# Mutating an antibody Fv against phosphoribosyl-AMP cyclohydrolase

The target is phosphoribosyl-AMP cyclohydrolase from a Calditrichota bacterium.

Target sequence: MSFLRKKKHGSNGHGARQGSGEFVLDDEHQVVLNSRGLVPVVLQDIISDEVLHLGYMDRWALNSTLEEKTVYYYRRSSGRLEKFGEKKGLEYEVKSIKLDRSRRSILMKVLSRDESTVIESSFIHEIEVLTER

Starting Fv, numbered sequentially along each chain: VH: EVQLQESGPSLVKPSQTLSLTCSVTGDSVTRFWWSWIRKFPGNKLEYMGYITPSGRPTYHPSLKSRISITRDTSKNQHYLQLSSVTTEDTATYYCANIYFDYWGEGTLVTVSA VL: DIVLTQSPATLSVTPGDSVSLSCRASQSVSNYLHWYQQKSHESPRLLIKYASNLESGIPSRFSGSGSGTDFTLSINSVETEDFGMYFCQQDETDYWTFGGGTKLEIK

Structure prediction before any mutation:
């Protein structure tokens, strides 16, 4: 990685790109933040492939998540940054990051740092889809 | 309900170190980015720096040689130290969160002989 | 640093007037431009985030517009409690800057 890349993206090789409304993830990839400075993020357990949560990250949640490799997200209802799983005493390590085609959403595969812990999804309300047989 | 309150001396002599405390209630200093801003006579606002939830500070380059931002998680406080002050450091000092929707009341610090 | 230039420096109006305050950035800040009100002996109060998003609890007579380099804060029918300082602030870069402010005062 060249010295010039650090000059473009702040000290850590990621960060908001001036004048673009984008957040740079690495030398080749960026996401587009919406008009409120947010990007939706799907969190998926890397072992079971279960989708754990759909949340939002602002530039500070993205910076902390990438820097610590621990999932932080922006809780819109409280206006606060939160560590995913913290209320249950859990932390999740980021293991992979993918962008959708338009670079407006993120899929993060994550692993609980406490491997003995049962993984719980926030998608708990099941709606029956009525279909003909 | 996050509340912020600055405290510290109102008068500091040139060449000394200005030390201020921001006390946080209603949330933990480990959950947010906390920042310091100052307002000079004449209404000019200047961002000074912030501290991350993990305790890492970031400073405006113009202050980097003189500024220190630290925290004490057991007291739920974060601190500003500005060394080698001059009369041009006379200002009202505020602590705020990174989103600037929570501000302390501000404290006037005068630097004079 | 990105310089934010606010104009006019002072705006004298009568309650009931409608006004517009300008903030111009030295380079594009996209929509990462925010507006604050500060009355005497008070801390700044966030009015508008991301150029046009009215903060919760702020009266609807306040509105914001613009993107890139030119931004406007508008107050429809100024009320007596609106007098004070107004600042724009950008956080598009890691070195956040504020404008010099516009003083809204009673004529």
């Amino acid at each position: 990685m060249s010295f010039l890349r650090k000059k473009k993206h702040g000290s850590n090789g990621h960060g908001a790109r001036q004048g673009s409304g984008e957040f740079v993830l690495d030398d080749e990839h960026q996401v587009v933040l919406n008009s409120r400075g947010l990007v939706p993020v799907v969190l998926q357990d890397i072992i079971s492939d279960e989708v754990l949560h759909l949340g939002y990250m602002d530039r500070w949640a993205l910076n902390s998540t990438l820097e610590e490799k621990t999932v932080y997200y922006y809780r819109r209802s409280s206006g606060r940054l939160e560590k995913f799983g913290e209320k249950k005493g859990l932390e999740y390590e980021v293991k992979s990051i993918k962008l959708d085609r338009s670079r407006r959403s993120i899929l993060m595969k994550v692993l609980s740092r406490d491997e003995s812990t049962v993984i719980e999804s926030s998608f708990i309300h099941e709606i029956e889809v009525l279909t003909e047989r | 309900e996050v509340q912020l309150q600055e405290s510290g001396p109102s008068l500091v002599k040139p060449s000394q170190t200005l030390s201020l405390t921001c006390s946080v209630t209603g949330d933990s200093v480990t959950r947010f980015w906390w920042s310091w801003i100052r307002k000079f006579p004449g209404n000019k606002l200047e961002y000074m720096g912030y501290i991350t939830p993990s305790g890492r500070p970031t400073y405006h380059p113009s202050l980097k040689s003189r500024i220190s931002i630290t925290r004490d998680t057991s007291k739920n406080q974060h601190y500003l130290q500005l060394s080698s002050v001059t009369t041009e450091d006379t200002a009202t000092y505020y602590c705020a969160n990174i989103y600037f929707d929570y501000w302390g009341e501000g404290t006037l610090v005068t630097v004079s002989a | 640093d990105i310089v934010l230039t606010q104009s006019p420096a002072t705006l004298s109006v009568t309650p009931g007037d409608s006004v517009s305050l300008s903030c111009r950035a030295s380079q594009s800040v996209s929509n990462y431009l925010h507006w604050y009100q500060q009355k005497s002996h008070e801390s700044p109060r966030l009015l508008i985030k991301y150029a046009s998003n009215l903060e919760s609890g702020i009266p609807s007579r306040f509105s914001g517009s613009g993107s890139g380099t030119d931004f406007t804060l508008s107050i429809n029918s100024v009320e007596t409690e609106d007098f004070g300082m107004y600042f724009c602030q950008q956080d598009e870069t890691d070195y956040w800057t504020f404008g010099g402010g516009t003083k809204l005062e009673i004529k």

All structures and outcomes here are computed predictions, untested by experiment.

## Heavy I98L / light S28Q

Problem: Heavy I98 in CDR-H3 rests against target W60, while light S28 in CDR-L1 has no stable contact. What do leucine and glutamine do?

Solution: The pair is predicted to be tolerated, and the starting design remains the parent. The pose shifts: heavy L98 still meets target W60, but heavy W33 loses it, and heavy R31 nears the like-charged target R80.

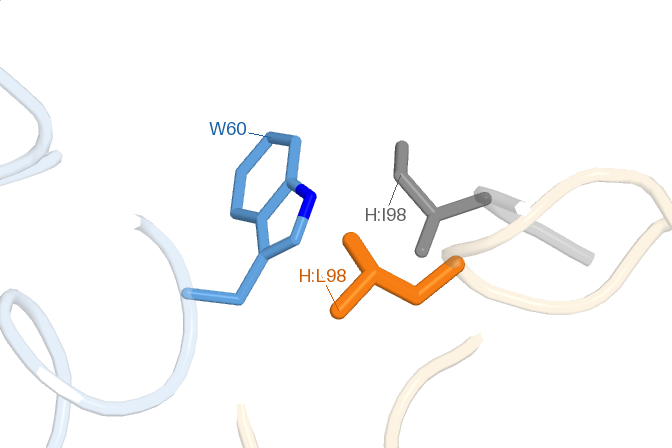
Heavy I98L beside target W60, with the old side chain gray, the new one orange and the target blue. In every panel, a dashed line is a polar contact in that particular model; only those that persist from model to model count as bonds in the text.

## Heavy I98W

Problem: How does tryptophan fare in place of heavy I98, against target W60?

Solution: The modelled interface deteriorates, so the parent stays. No reliable pose emerges; the site may fit isoleucine or leucine but not a bulky indole.

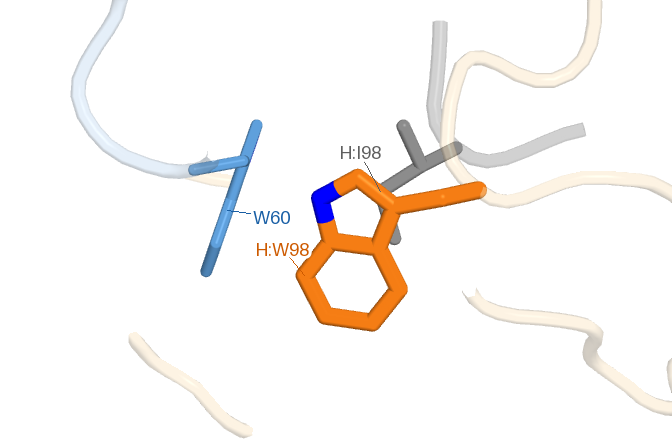
Heavy I98W with target W60.

## Light D91S

Problem: Light D91 in CDR-L3 hydrogen-bonds through its backbone to target R59. What happens with serine?

Solution: Predicted affinity is lower, and aspartate stays. The mutant cannot be placed confidently, but negative charge near target R59 may matter beyond the backbone bond.

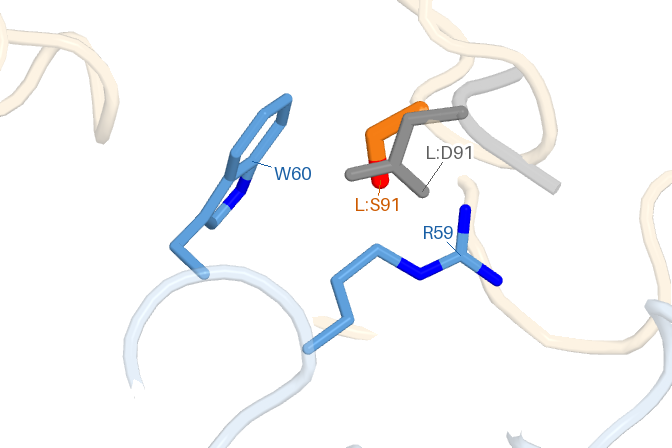
Light D91S with target R59 and W60.

## Light E92F

Problem: Light E92 in CDR-L3 grazes target R17, Q18 and R59. What does phenylalanine change?

Solution: Predicted affinity is about level, so the parent stands. In a shifted pose, light F92 lies against target R17 and Q18, and heavy Y99 reaches target L81, apparently to little net benefit.

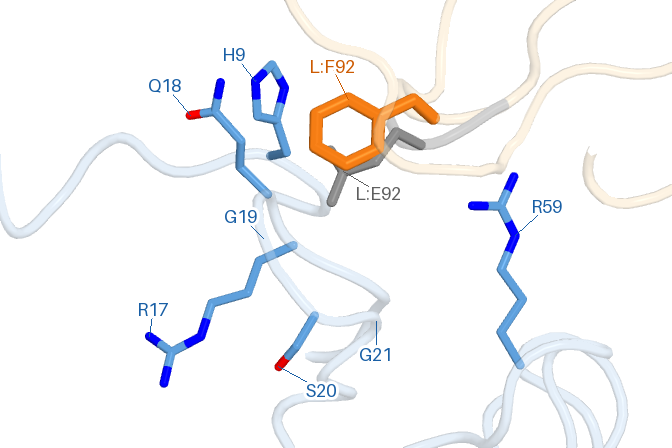
Light E92F with target R17, Q18 and R59.

## Light E92Y

Problem: What if tyrosine replaces that loosely engaged glutamate?

Solution: The mutation is predicted to be tolerated but is not kept. Light Y92 rests on target G19, a loop contact that seems to add little.

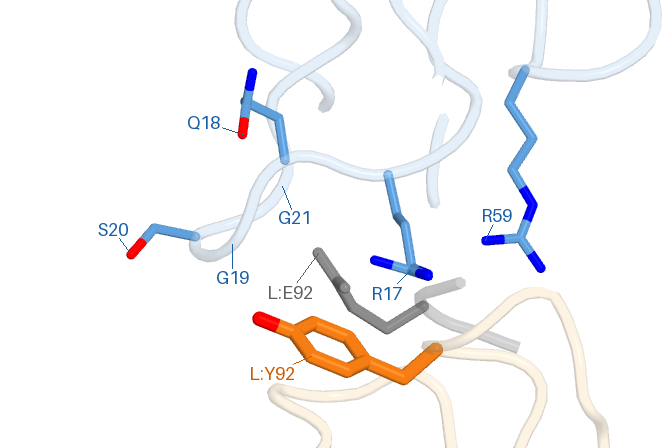
Light E92Y near target G19 and R59.

## Heavy W33F / light N31Q

Problem: Heavy W33 in CDR-H1 contacts target W60 and S64; light N31 in CDR-L1 hydrogen-bonds to the target S35 backbone. How do a smaller ring and a longer amide fare?

Solution: The modelled interface holds level, and the parent stays. The pose moves, with heavy F33 against target W60 and L81 and light Q31 just brushing target S35. New packing may offset the lost bond.

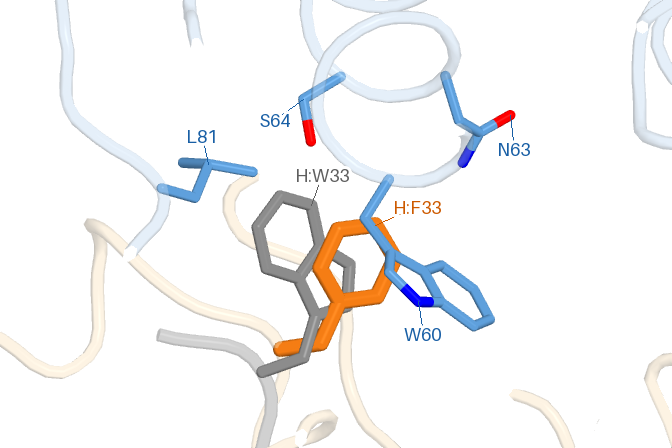
Heavy W33F with target W60, S64 and L81.

## Light Q27L

Problem: Light Q27 in CDR-L1 lacks a consistent target contact. Does leucine matter?

Solution: Predicted affinity hardly changes, leaving the parent in place. Light L27 only skims target Q18, probably too peripheral to count.

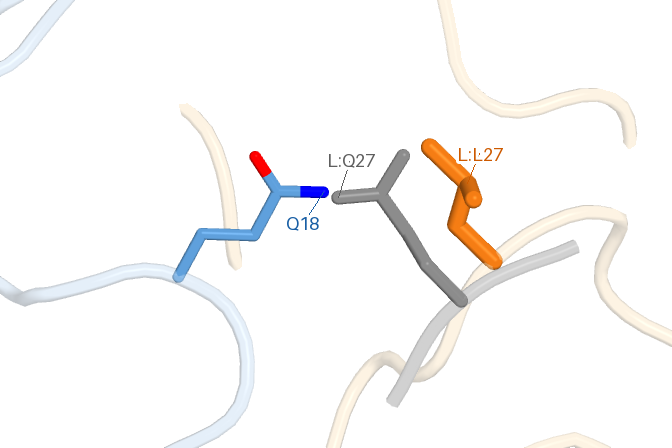
Light Q27L with target Q18.

## Heavy D27M/Y99R

Problem: Heavy D27 in CDR-H1 grazes target R80. Heavy Y99 in CDR-H3 hydrogen-bonds to target D58 and nestles against D58, W60 and Y74. What follows from methionine and arginine?

Solution: The pair is predicted to be damaging and is dropped. No dependable pose results. Losing the well-connected tyrosine is the likelier cause, though neither mutation is tested alone.

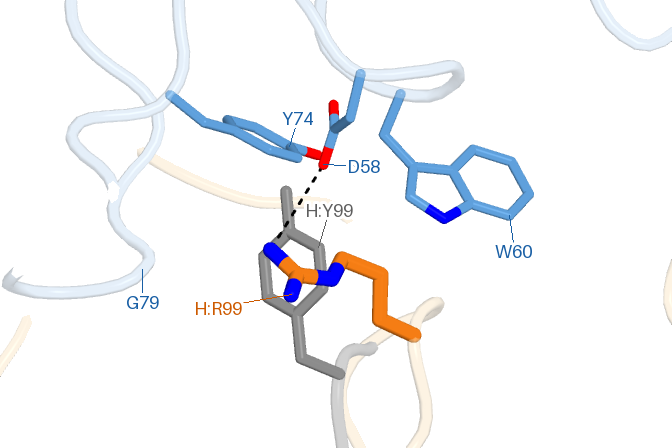
Heavy Y99R with target D58, W60 and Y74.

## Heavy S54P

Problem: Heavy S54 in CDR-H2 lightly touches target E68. What does proline do?

Solution: It is predicted to be tolerated, without displacing the parent. The pose shifts and the ring meets target E68, perhaps offering little to a charged partner.

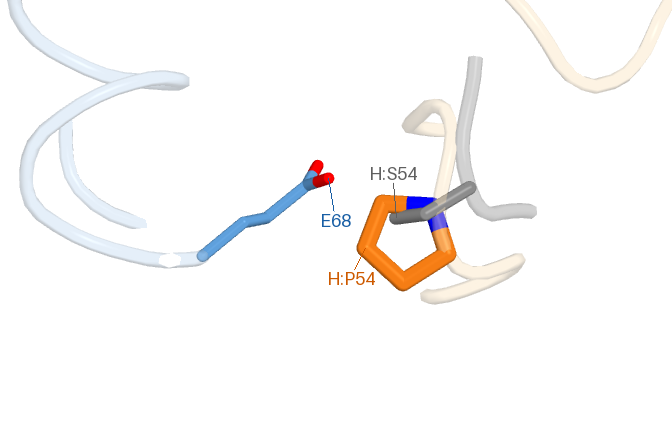
Heavy S54P with target E68.

## Heavy R31H/W33Y

Problem: In CDR-H1, heavy R31 forms salt bridges with target E82 and E86, and heavy W33 contacts target W60 and S64. How do histidine and tyrosine compare?

Solution: The modelled interface improves, and this mutant becomes the parent. In a shifted pose, heavy H31 hydrogen-bonds to target R80 and E86. Heavy Y33 sits against target W60 and L81, hydrogen-bonding to N63, S64 and the backbone of W60 and S64. Heavy Y50 also reaches target W60. The tyrosine hydroxyl, which phenylalanine lacks, plausibly suits this polar helix, but histidine may share the credit.

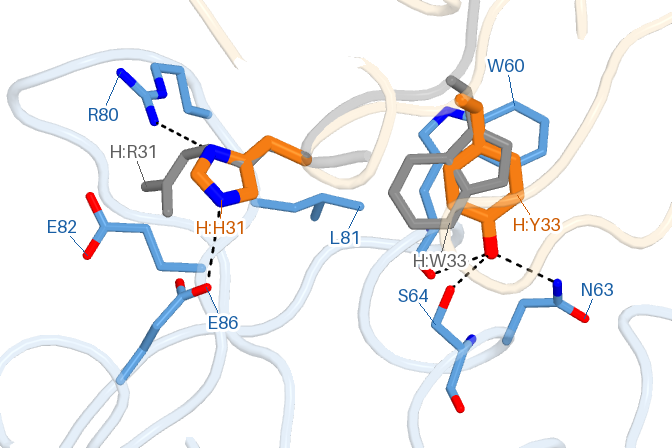
Heavy R31H/W33Y with target W60, N63, S64, R80 and E86.

## Heavy Y33H / light S28N

Problem: Heavy Y33 holds that network, while light S28 skims target Q18 and G19. What do histidine and asparagine bring?

Solution: Predicted affinity is lower, and neither is kept. Heavy H33 retains only its packing against target W60. Light N28 meets target G19, and heavy Y102 and light K49 hydrogen-bond to target R80 and Y74, respectively. These gains apparently cannot replace the tyrosine's network.

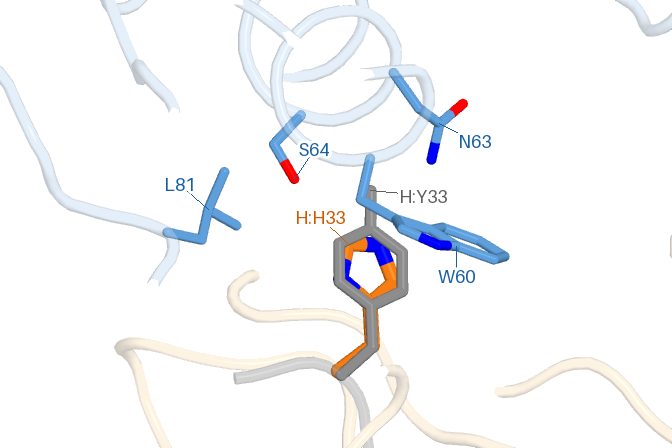
Heavy Y33H with target W60, N63, S64 and L81.

## Light N53D

Problem: Light N53 in CDR-L2 lies against target R36. What does a negative charge do?

Solution: The modelled interface is comparable, so the parent stays. Light D53 adds a salt bridge to target R36, but the pose shifts: heavy Y33 loses its bond to the target S64 backbone, and light Y50 leaves target G37. The effects may cancel.

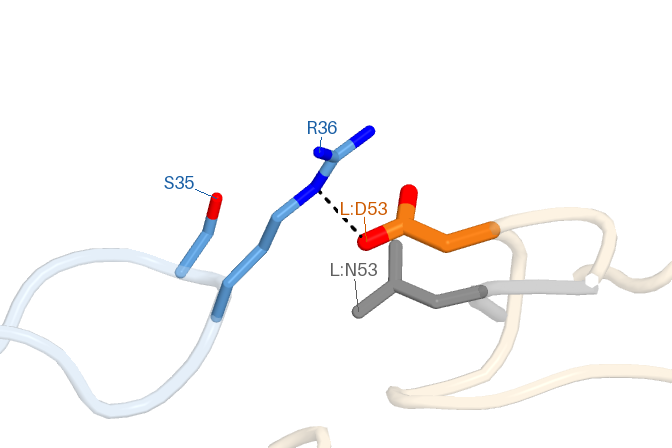
Light N53D with target S35 and R36.

## Light N53Y/D94M

Problem: Light N53 contacts target R36, and light D94 in CDR-L3 has no steady partner. What about tyrosine and methionine?

Solution: The pair is predicted to be tolerated and is not adopted. Light Y53 contacts target S35 and R36, hydrogen-bonding to S35, while light M94 stays unengaged. Heavy F32, S54 and Y102 gain contacts with target L81, E68 and R80, respectively. The contacts do not explain the level result.

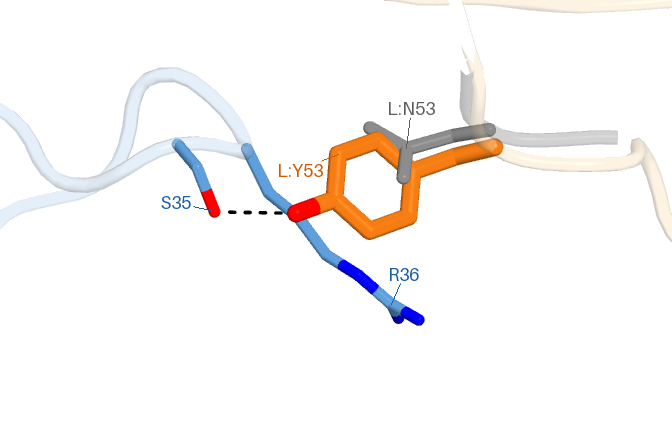
Light N53Y with target S35 and R36.

## Heavy Y50D / light S30D

Problem: Heavy Y50 in CDR-H2 leans on target W60, and light S30 in CDR-L1 on target G19. What if both become aspartate?

Solution: The modelled interface deteriorates sharply, and the parent stands. No trustworthy pose is found. Swapping a ring for a charge beside target W60 is a likely cause, though the light mutation could contribute.

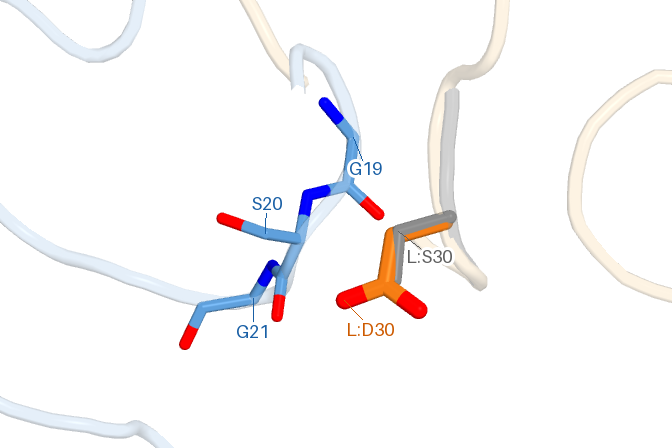
Light S30D, laid onto the parent's pose, with target G19, S20 and G21.

## Light Y32M/W96L

Problem: Light Y32 in CDR-L1 brushes target G21, L33, G37 and R59; light W96 in CDR-L3 contacts target W60. How do nonaromatic replacements fare?

Solution: They are predicted to be advantageous and are carried forward. The pose shifts, placing light M32 against target R59, light L96 against target W60 and heavy R56 against target E67. Hydrogen bonds from heavy H31 to target E86 and light E92 to target G19 disappear, as does a salt bridge between light D91 and target R59. Smaller side chains may let the surfaces settle better, but their separate effects are unknown.

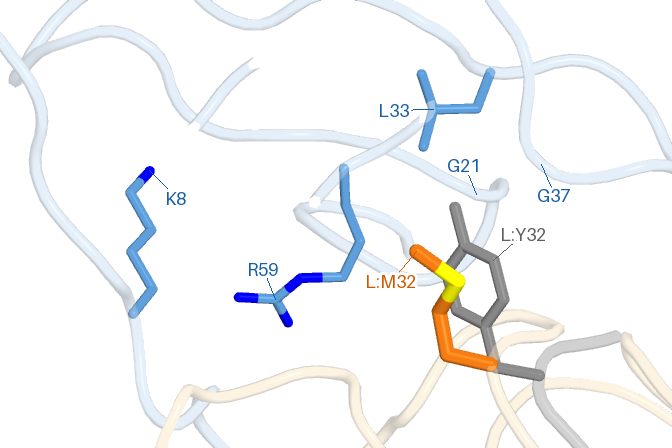
Light Y32M with target G21, L33, G37 and R59.

## Light D94N

Problem: Light D94 now forms salt bridges with target R5 and R59. What does a neutral amide do?

Solution: Predicted affinity is higher, giving a new parent. Light N94 hydrogen-bonds to target R59 and N63. As the pose shifts, heavy H31 settles against target R80 and light M32 against target L33, while heavy S54 loses packing with target E68. An amide both donates and accepts hydrogen bonds, which may suit this helix better than aspartate or methionine.

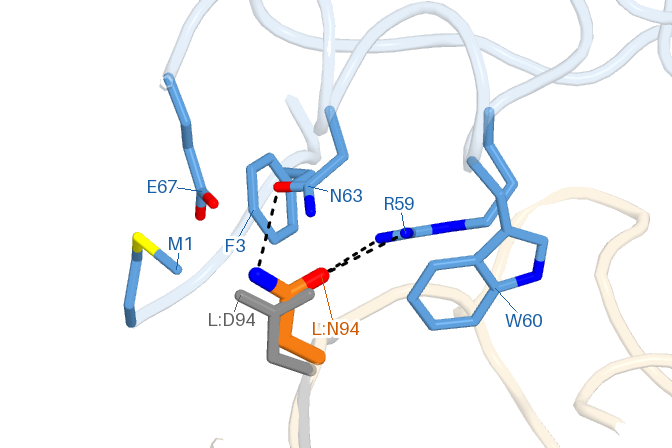
Light D94N, with the old binder laid onto the new pose, near target R59 and N63.

## Light E92Y in the current parent

Problem: Light E92 now hydrogen-bonds through its backbone to target R59. What does tyrosine do in this setting?

Solution: The modelled interface improves, and the mutation is kept. Light Y92 preserves that bond while packing against and hydrogen-bonding to target E22. Light S30 and N31 gain bonds to the backbone of target E22 and S20, respectively. The same mutation was neutral earlier, so the intervening pose shifts probably bring target E22 within reach.

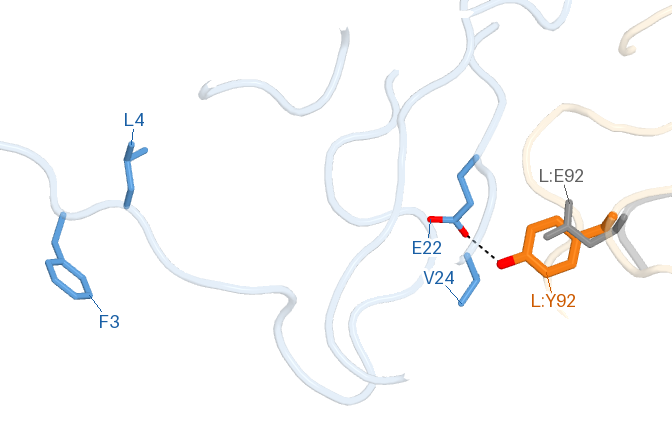
Light E92Y with target E22 and V24.

## The resulting design

The best design combines heavy R31H/W33Y with light Y32M/E92Y/D94N/W96L. Its interface is confidently modelled, and its predicted affinity is far higher than at the start.

Final Fv: VH: EVQLQESGPSLVKPSQTLSLTCSVTGDSVTHFYWSWIRKFPGNKLEYMGYITPSGRPTYHPSLKSRISITRDTSKNQHYLQLSSVTTEDTATYYCANIYFDYWGEGTLVTVSA VL: DIVLTQSPATLSVTPGDSVSLSCRASQSVSNMLHWYQQKSHESPRLLIKYASNLESGIPSRFSGSGSGTDFTLSINSVETEDFGMYFCQQDYTNYLTFGGGTKLEIK

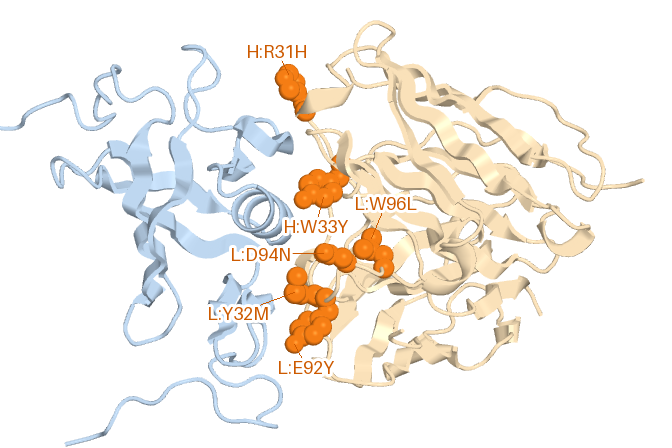
The final complex, with the target pale blue, the binder pale orange and mutated side chains as orange spheres.

## What the predictions favor

The predictions favor surrounding target W60 with tyrosines at heavy 33, 50 and 99 and medium-sized aliphatic residues at heavy 98 and light 96. Heavy Y33 adds hydrogen bonds to target N63 and S64, and heavy Y99 to target D58.

Around target R59, they favor light M32, D91 and a neutral N94, with light Y92 reaching target E22. Heavy D27, H31 and F32 meet target R80 with charge, hydrogen bonding and packing, while small polar residues at light 30, 31 and 53 bond to target backbone.

They argue against extra bulk at heavy 98, serine at light 91 and, on evidence from paired mutations, histidine at heavy 33 or charged replacements at heavy 50 and 99. Extra contacts or salt bridges alone do not ensure higher predicted affinity, and a tolerated mutation can merit retesting once the pose has moved.